# Shaping a minibinder against a Spirochaetaceae acylphosphatase

The target was an acylphosphatase from Spirochaetaceae: MNGDATTHEAFEAVVRGRVQGVGFRYSTRRVALRQGLVGWVMNNSDGSVQVYAEGPPEALQKLESFLREGPPAGVVTACSIVSRPLPAGRFTTFSIRHG

The starting design was an 82-residue minibinder: MNLKYRLHVNLSKYPDSLIEAVFKQIEEFFEELGYVAEATLDGKIATVDVEVKSEEEGYRVAYDLADDYAVKVGIYYIEELN

Co-folded model of the target and the binder:
Amino acid sequence: MNGDATTHEAFEAVVRGRVQGVGFRYSTRRVALRQGLVGWVMNNSDGSVQVYAEGPPEALQKLESFLREGPPAGVVTACSIVSRPLPAGRFTTFSIRHG
Amino acid sequence: MNLKYRLHVNLSKYPDSLIEAVFKQIEEFFEELGYVAEATLDGKIATVDVEVKSEEEGYRVAYDLADDYAVKVGIYYIEELN
């Protein structure tokens, strides 16, 4: 049947390529919110985009698919994803971090 | 009360082949955030008229757009709405 409350997972991703200055962070947030995911996205100083997301596995898979494709003005050359332990109740929305 | 601002988004850094796609992404930016906005494109300048709840929100949305696309955004007050 469907999953229950114990089916949430988390990952952290680092996306490389022409991925900053192309609307990547807002497009990521858009996809995440549509899928009911919580977490954050930010620009790293090395030019990559970093994403943390929590939610059902099928929602996380949709976010991963977007991260590997990127927005129209972007070019994704690499997307590294690592599973993360799920921290208790830390996030209630999906946000853009600056910094 | 809502305020109306005009944003001038300078897309000149993008090659001609990407301008339409970037403009569409900018339209989706306002739509996804729930703004009442009207956008037009002329050459490489996107003009967005947007309704916001405060001056602070108007400047914040212009700054956020400028930051994520790494472009210049001019902002101009138009009017207070009823």

The site on the target ran from a loop, G21 to G23, into a helix bearing F24, R25, Y26, S27, R29 and R30. Target loop residues P71, P72, A73 and H98 completed it, and the binder faced it with two helices and a loop.

All structures and binding outcomes here came from prediction, not measurement. Each round edited the parent sequence, the best design up to that point, and was judged against it.

## The first helix and the target's helical face

Round 1 changed F to L at position 29, where the binder's first helix rested against target Y26. Predicted binding stayed about the same, and the parent sequence was kept. Leucine also reached Y26, suggesting that this contact did not require an aromatic ring.

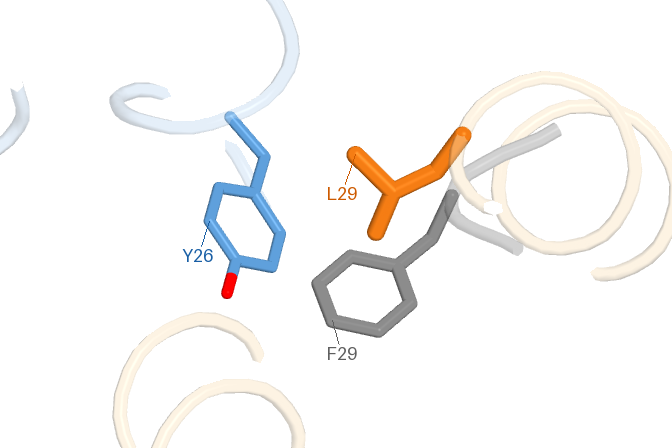
F to L at position 29 beside target Y26, with the old side chain gray, the new one orange and the target blue. The close-ups each come from a single predicted structure, whose polar contacts are dashed; the text goes by what most predictions agree on, which may be fewer bonds.

Round 2 combined Q to N at position 25 with E to V at position 32. Binder Q25 had hydrogen-bonded to target S27 and touched P72, while binder E32 formed salt bridges with target R30 and R34. The pair was predicted to improve binding and was carried forward.

Asparagine kept glutamine's contacts, and valine lay against target R29 and R30, perhaps using the arginines' nonpolar stems. Elsewhere, binder A70 met target G21, and binder D67 lost a hydrogen bond to target H98. Neither edit could be credited alone.

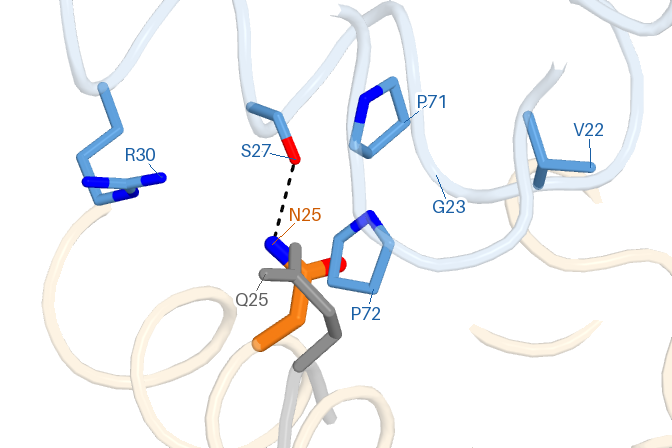
Q to N at position 25, with target S27, R30 and P72.

## Across both binder helices

Round 3 changed D to Y at position 67, a second-helix residue salt-bridged to target R25. This was predicted to impair binding and was dropped. No reliable bound structure emerged, but losing the negative charge beside an arginine was a plausible cause.

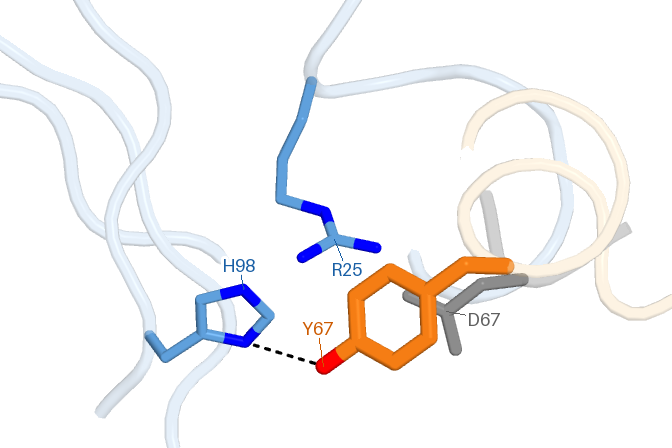
D to Y at position 67, near target R25 and H98.

Round 4 paired N to H at position 25, which contacted target S27 and P72, with D to F at position 64, which only grazed target Y26. Together they were predicted to impair binding, and neither was kept. Both added bulk, but the binder's placement was too uncertain to blame either.

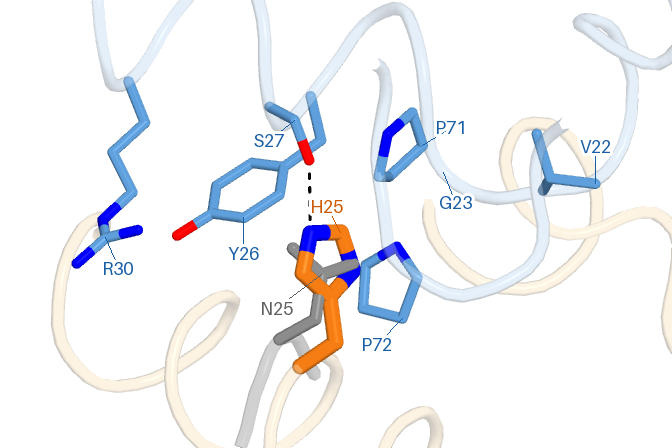
N to H at position 25, among target Y26, S27 and P72.

In round 5, V to D at position 32 accompanied Y to Q at position 69. The valine had touched target R29 and R30, and the tyrosine target V22 and G23. The edits were predicted to impair binding severely and were discarded. The complex could not be modelled reliably, though reduced nonpolar contact on either helix may have mattered.

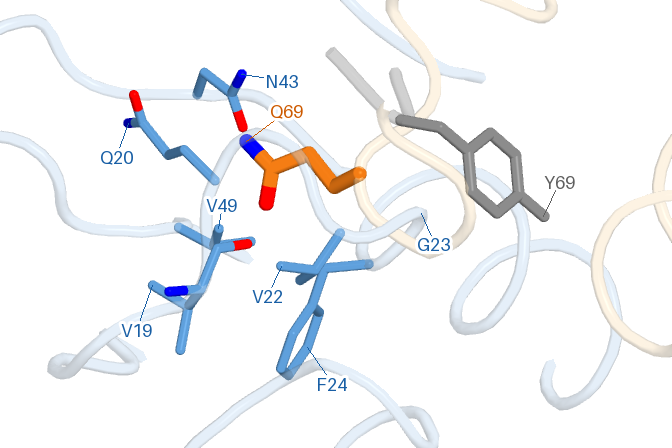
Y to Q at position 69, overlaid on the earlier design's pose near target V22, G23 and F24.

Round 6 tried A to I at position 21 and A to G at position 70. These alanines had sat against target P72 and G21, respectively. The combination was predicted to impair binding, so both alanines stayed. Without a trustworthy structure, crowding by isoleucine and loosening by glycine remained guesses.

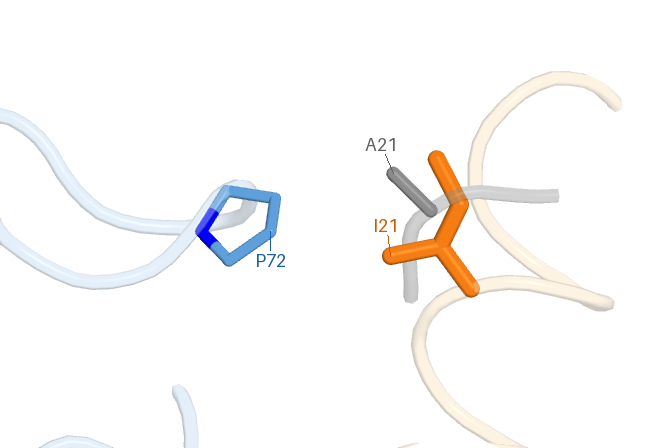
A to I at position 21, beside target P72.

## Around the start of the target helix

Round 7 changed D to E at position 68. The aspartate had made backbone-to-backbone hydrogen bonds with target V22 and G23 and nestled against G23, R25 and Y26. It also formed a salt bridge with target R25 and a hydrogen bond to the Y26 backbone. The edit was predicted to improve binding greatly and entered the parent sequence.

Glutamate kept those contacts and added hydrogen bonds to the backbone of target F24 and R25. The first turn of a helix exposes backbone NH groups that suit a negative charge. One extra methylene probably let the carboxylate settle among them while still pairing with the arginine.

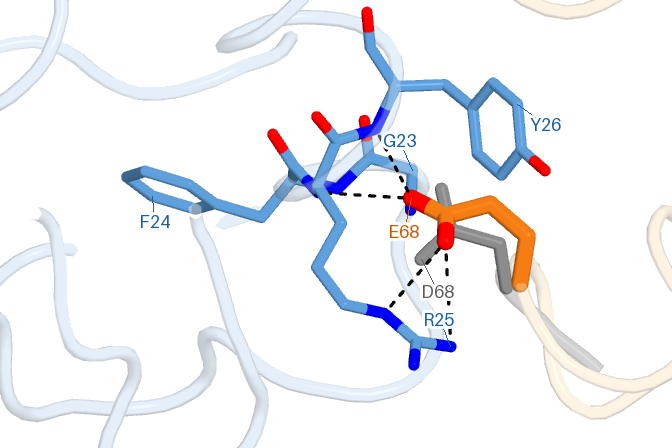
D to E at position 68, with target G23, F24, R25 and Y26.

Round 8 combined D to G at position 67, the partner of target R25, with A to L at position 70, next to target G21. Predicted to impair binding sharply, the pair was rejected. It gave no dependable complex; lost charge, a less stable helix or added bulk could each have contributed.

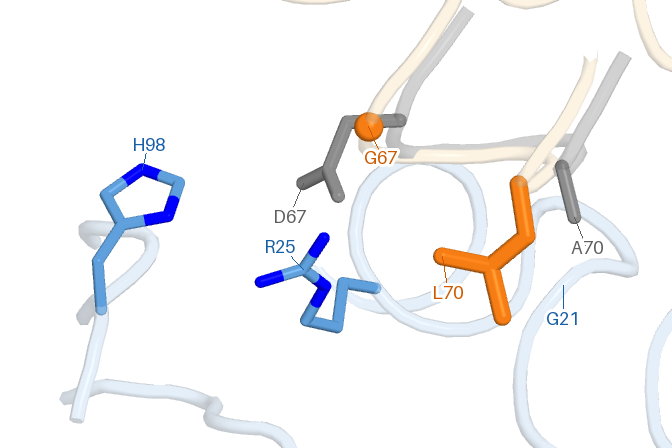
D to G at position 67 and A to L at position 70, with target G21, R25 and H98.

Round 9 made two edits, E to Q at position 31 and E to Q at position 68. The first glutamate had paired with target R30, the second with target R25 and the nearby backbone. The amides were predicted to impair binding heavily and were not retained. The binder's placement became uncertain. Because glutamine resembles glutamate in size, lost charge at one or both positions was the likely cause.

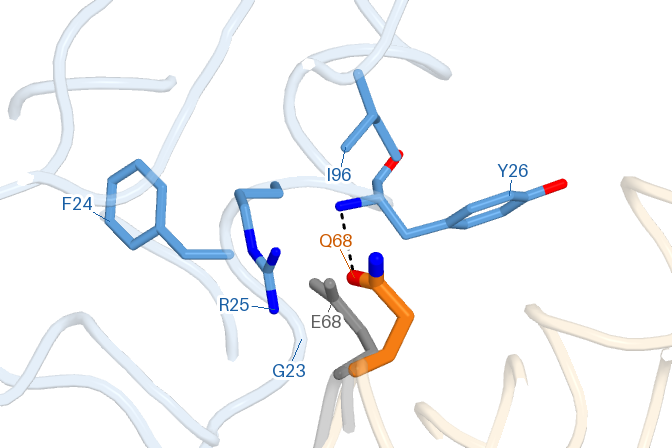
E to Q at position 68, near target G23 through Y26.

## The second helix and the interface's outskirts

Round 10 changed H to I at position 8, on a binder strand with no persistent target contact. Predicted binding was essentially unchanged, and histidine stayed. Isoleucine did not engage the target either.

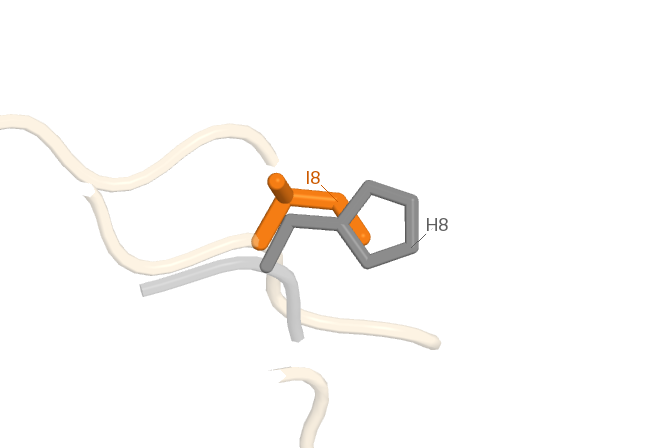
H to I at position 8, with no target residue near enough to draw.

Round 11 tested A to L at position 70 alone, at the contact with target G21. It was predicted to impair binding and was set aside. Leucine still touched G21, but binder E68 lost its backbone bonds to target V22 and G23, and binder E31 its salt bridge to target R30. The larger side chain may have nudged the binder out of position.

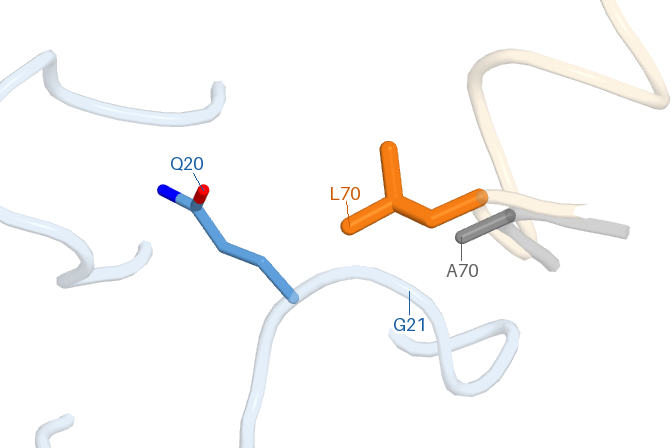
A to L at position 70, beside target Q20 and G21.

Round 12 changed E to Y at position 68, replacing the carboxylate held by target R25 and the surrounding backbone. Tyrosine was predicted to impair binding severely and was dropped. No convincing complex formed, probably because a bulky, neutral ring could not reproduce those interactions.

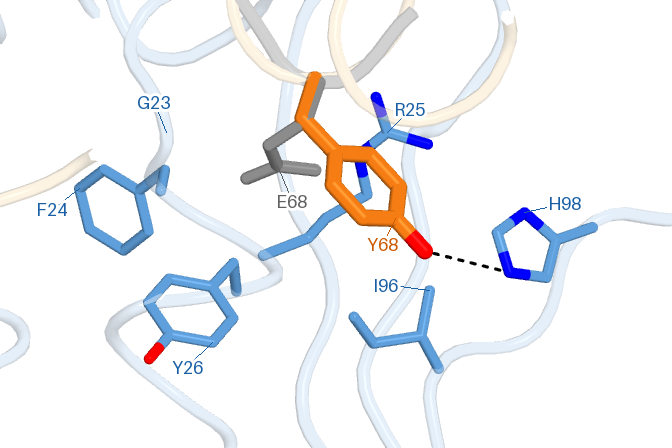
E to Y at position 68, with target F24, R25, Y26 and H98.

In round 13, Y to F at position 69 removed the hydroxyl from a ring lying against target V22 and G23. This was predicted to impair binding greatly, so tyrosine remained. Phenylalanine kept the same packing, although binder E31 lost its salt bridge to target R30. The local contacts did not explain so large an effect.

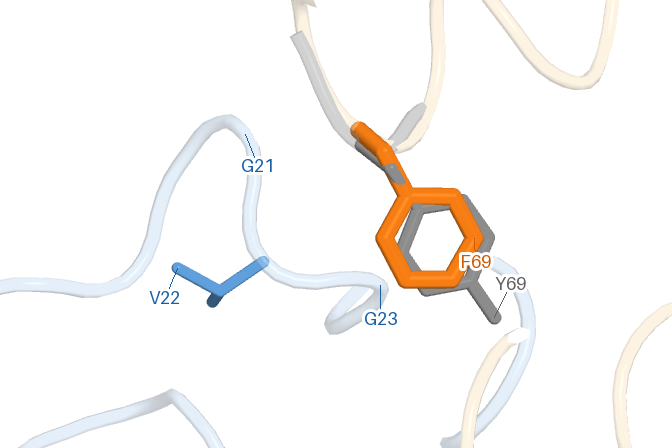
Y to F at position 69, beside target G21, V22 and G23.

Round 14 tried E to M at position 68, where glutamate bonded to the backbone of target F24, R25 and Y26. Methionine was predicted to impair binding sharply and was rejected. No reliable structure resulted, but the outcome suggested that length and flexibility could not replace a carboxylate.

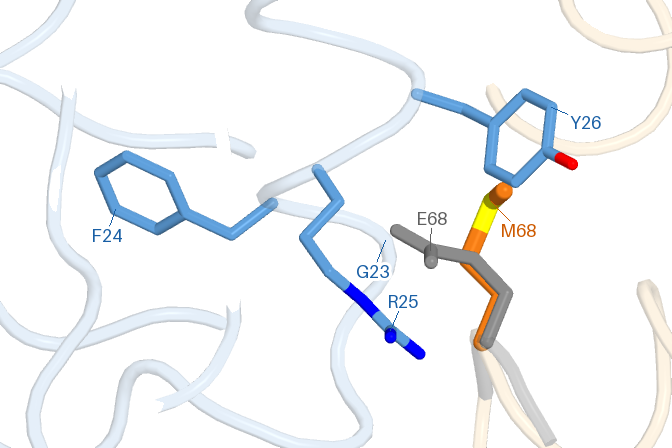
E to M at position 68, overlaid on the earlier design's pose beside target G23 through Y26.

Round 15 changed Y to L at position 35, a binder loop residue without lasting target contact. Leucine was predicted to improve binding and joined the parent sequence. It also made no consistent contact, leaving the gain unexplained.

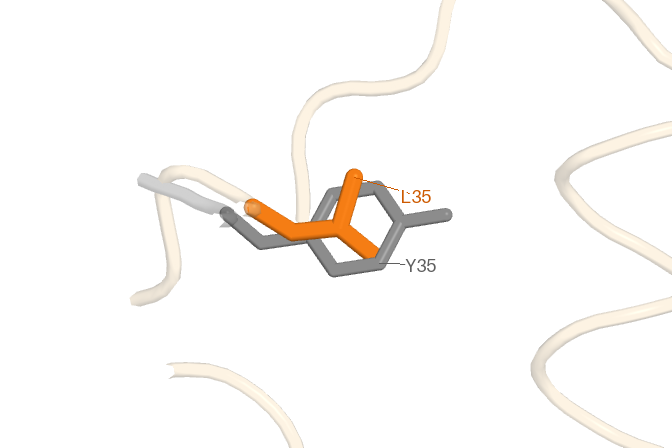
Y to L at position 35, with no target residue close enough to show.

## Between target S27 and P72

Round 16 restored two starting residues through N to Q at position 25 and E to D at position 68. Asparagine had contacted target S27 and P72, and glutamate the target stretch from V22 to Y26. The reversal was predicted to impair binding greatly and was discarded. Glutamine kept asparagine's contacts, while aspartate missed the backbone of target F24. That echoed round 7, although position 25 may also have contributed.

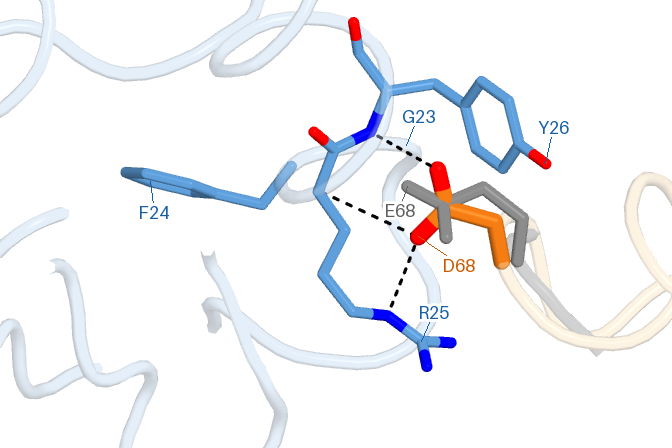
E to D at position 68, with target G23, F24, R25 and Y26.

Round 17 changed N to F at position 25, replacing the amide bonded to target S27. The ring was predicted to impair binding severely and was not kept. It pressed against target S27, P71 and P72 without the hydrogen bond, so extra packing apparently could not substitute for a compact polar fit.

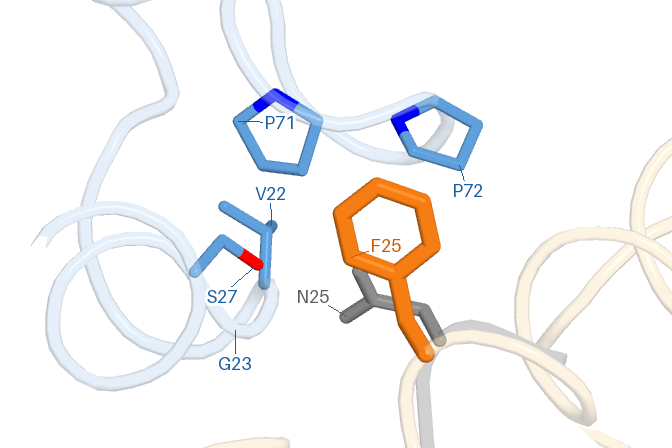
N to F at position 25, among target S27, P71 and P72.

Round 18 tried N to D at position 25, putting a charge at the same contact with target S27 and P72. Aspartate was predicted to impair binding heavily, and asparagine stayed. The acid kept the S27 bond and gained a salt bridge to target R30, but left P72, while binder V32 lost target R29. The new pairing may have disturbed the neighbouring packing.

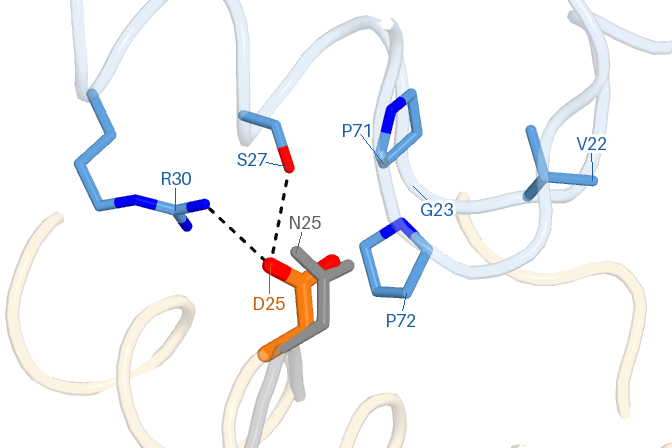
N to D at position 25, with target S27, R30 and P72.

## The loop facing target G21 and A73

Round 19 combined K to R at position 13 with Y to F at position 14. The lysine had only brushed target G21, and the tyrosine rested on target A73. These edits were predicted to improve binding, and both were adopted.

Arginine hydrogen-bonded to the backbone of target G21, while phenylalanine stayed on target A73, now joined by binder L18. Binder N25 and A70 lost contact with target P72 and G21, respectively. The loop may have seated better, but the two edits' contributions could not be separated.

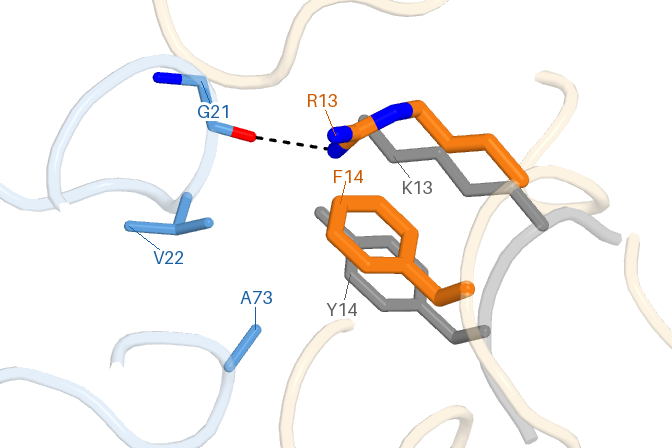
K to R at position 13 and Y to F at position 14, with target G21, V22 and A73.

## The whole interface

Round 19 gave the best design, with a confidently modelled interface and predicted binding far better than the starting design's. It carried the new binder residues R13, F14, N25, V32, L35 and E68.

Its sequence was: MNLKYRLHVNLSRFPDSLIEAVFKNIEEFFEVLGLVAEATLDGKIATVDVEVKSEEEGYRVAYDLADEYAVKVGIYYIEELN

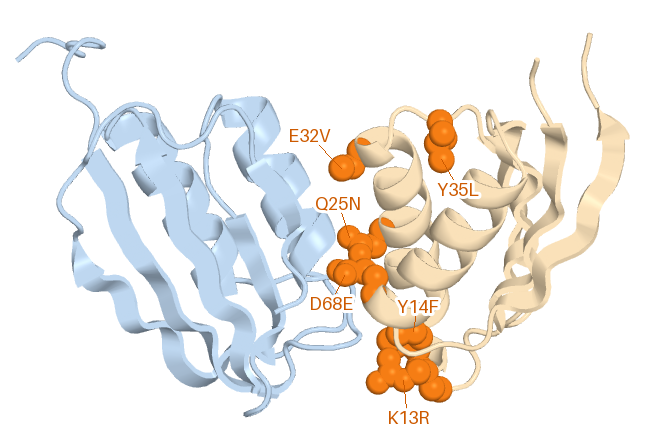
The final complex, with the target pale blue, the binder pale orange and side chains that differ from the start as orange spheres.

Above all, the predictions favored glutamate at binder position 68, reaching target R25 and the backbone at the start of its helix. Aspartate served less well, and neutral replacements fared poorly. Beside it, they favored binder D67 for its salt bridge, Y69 with its hydroxyl intact, and a small alanine at position 70.

On the binder's first helix, the predictions favored a neutral amide at position 25 facing target S27. Phenylalanine or leucine suited position 29, against target Y26, and E31 and V32 met target R30. Binder N25 with V32, and R13 with F14, were supported as pairs, while L35 helped for reasons unknown. The edits to avoid were those that removed the acid at binder position 67 or 68, replaced Y69, enlarged position 70, or put a ring or negative charge at position 25.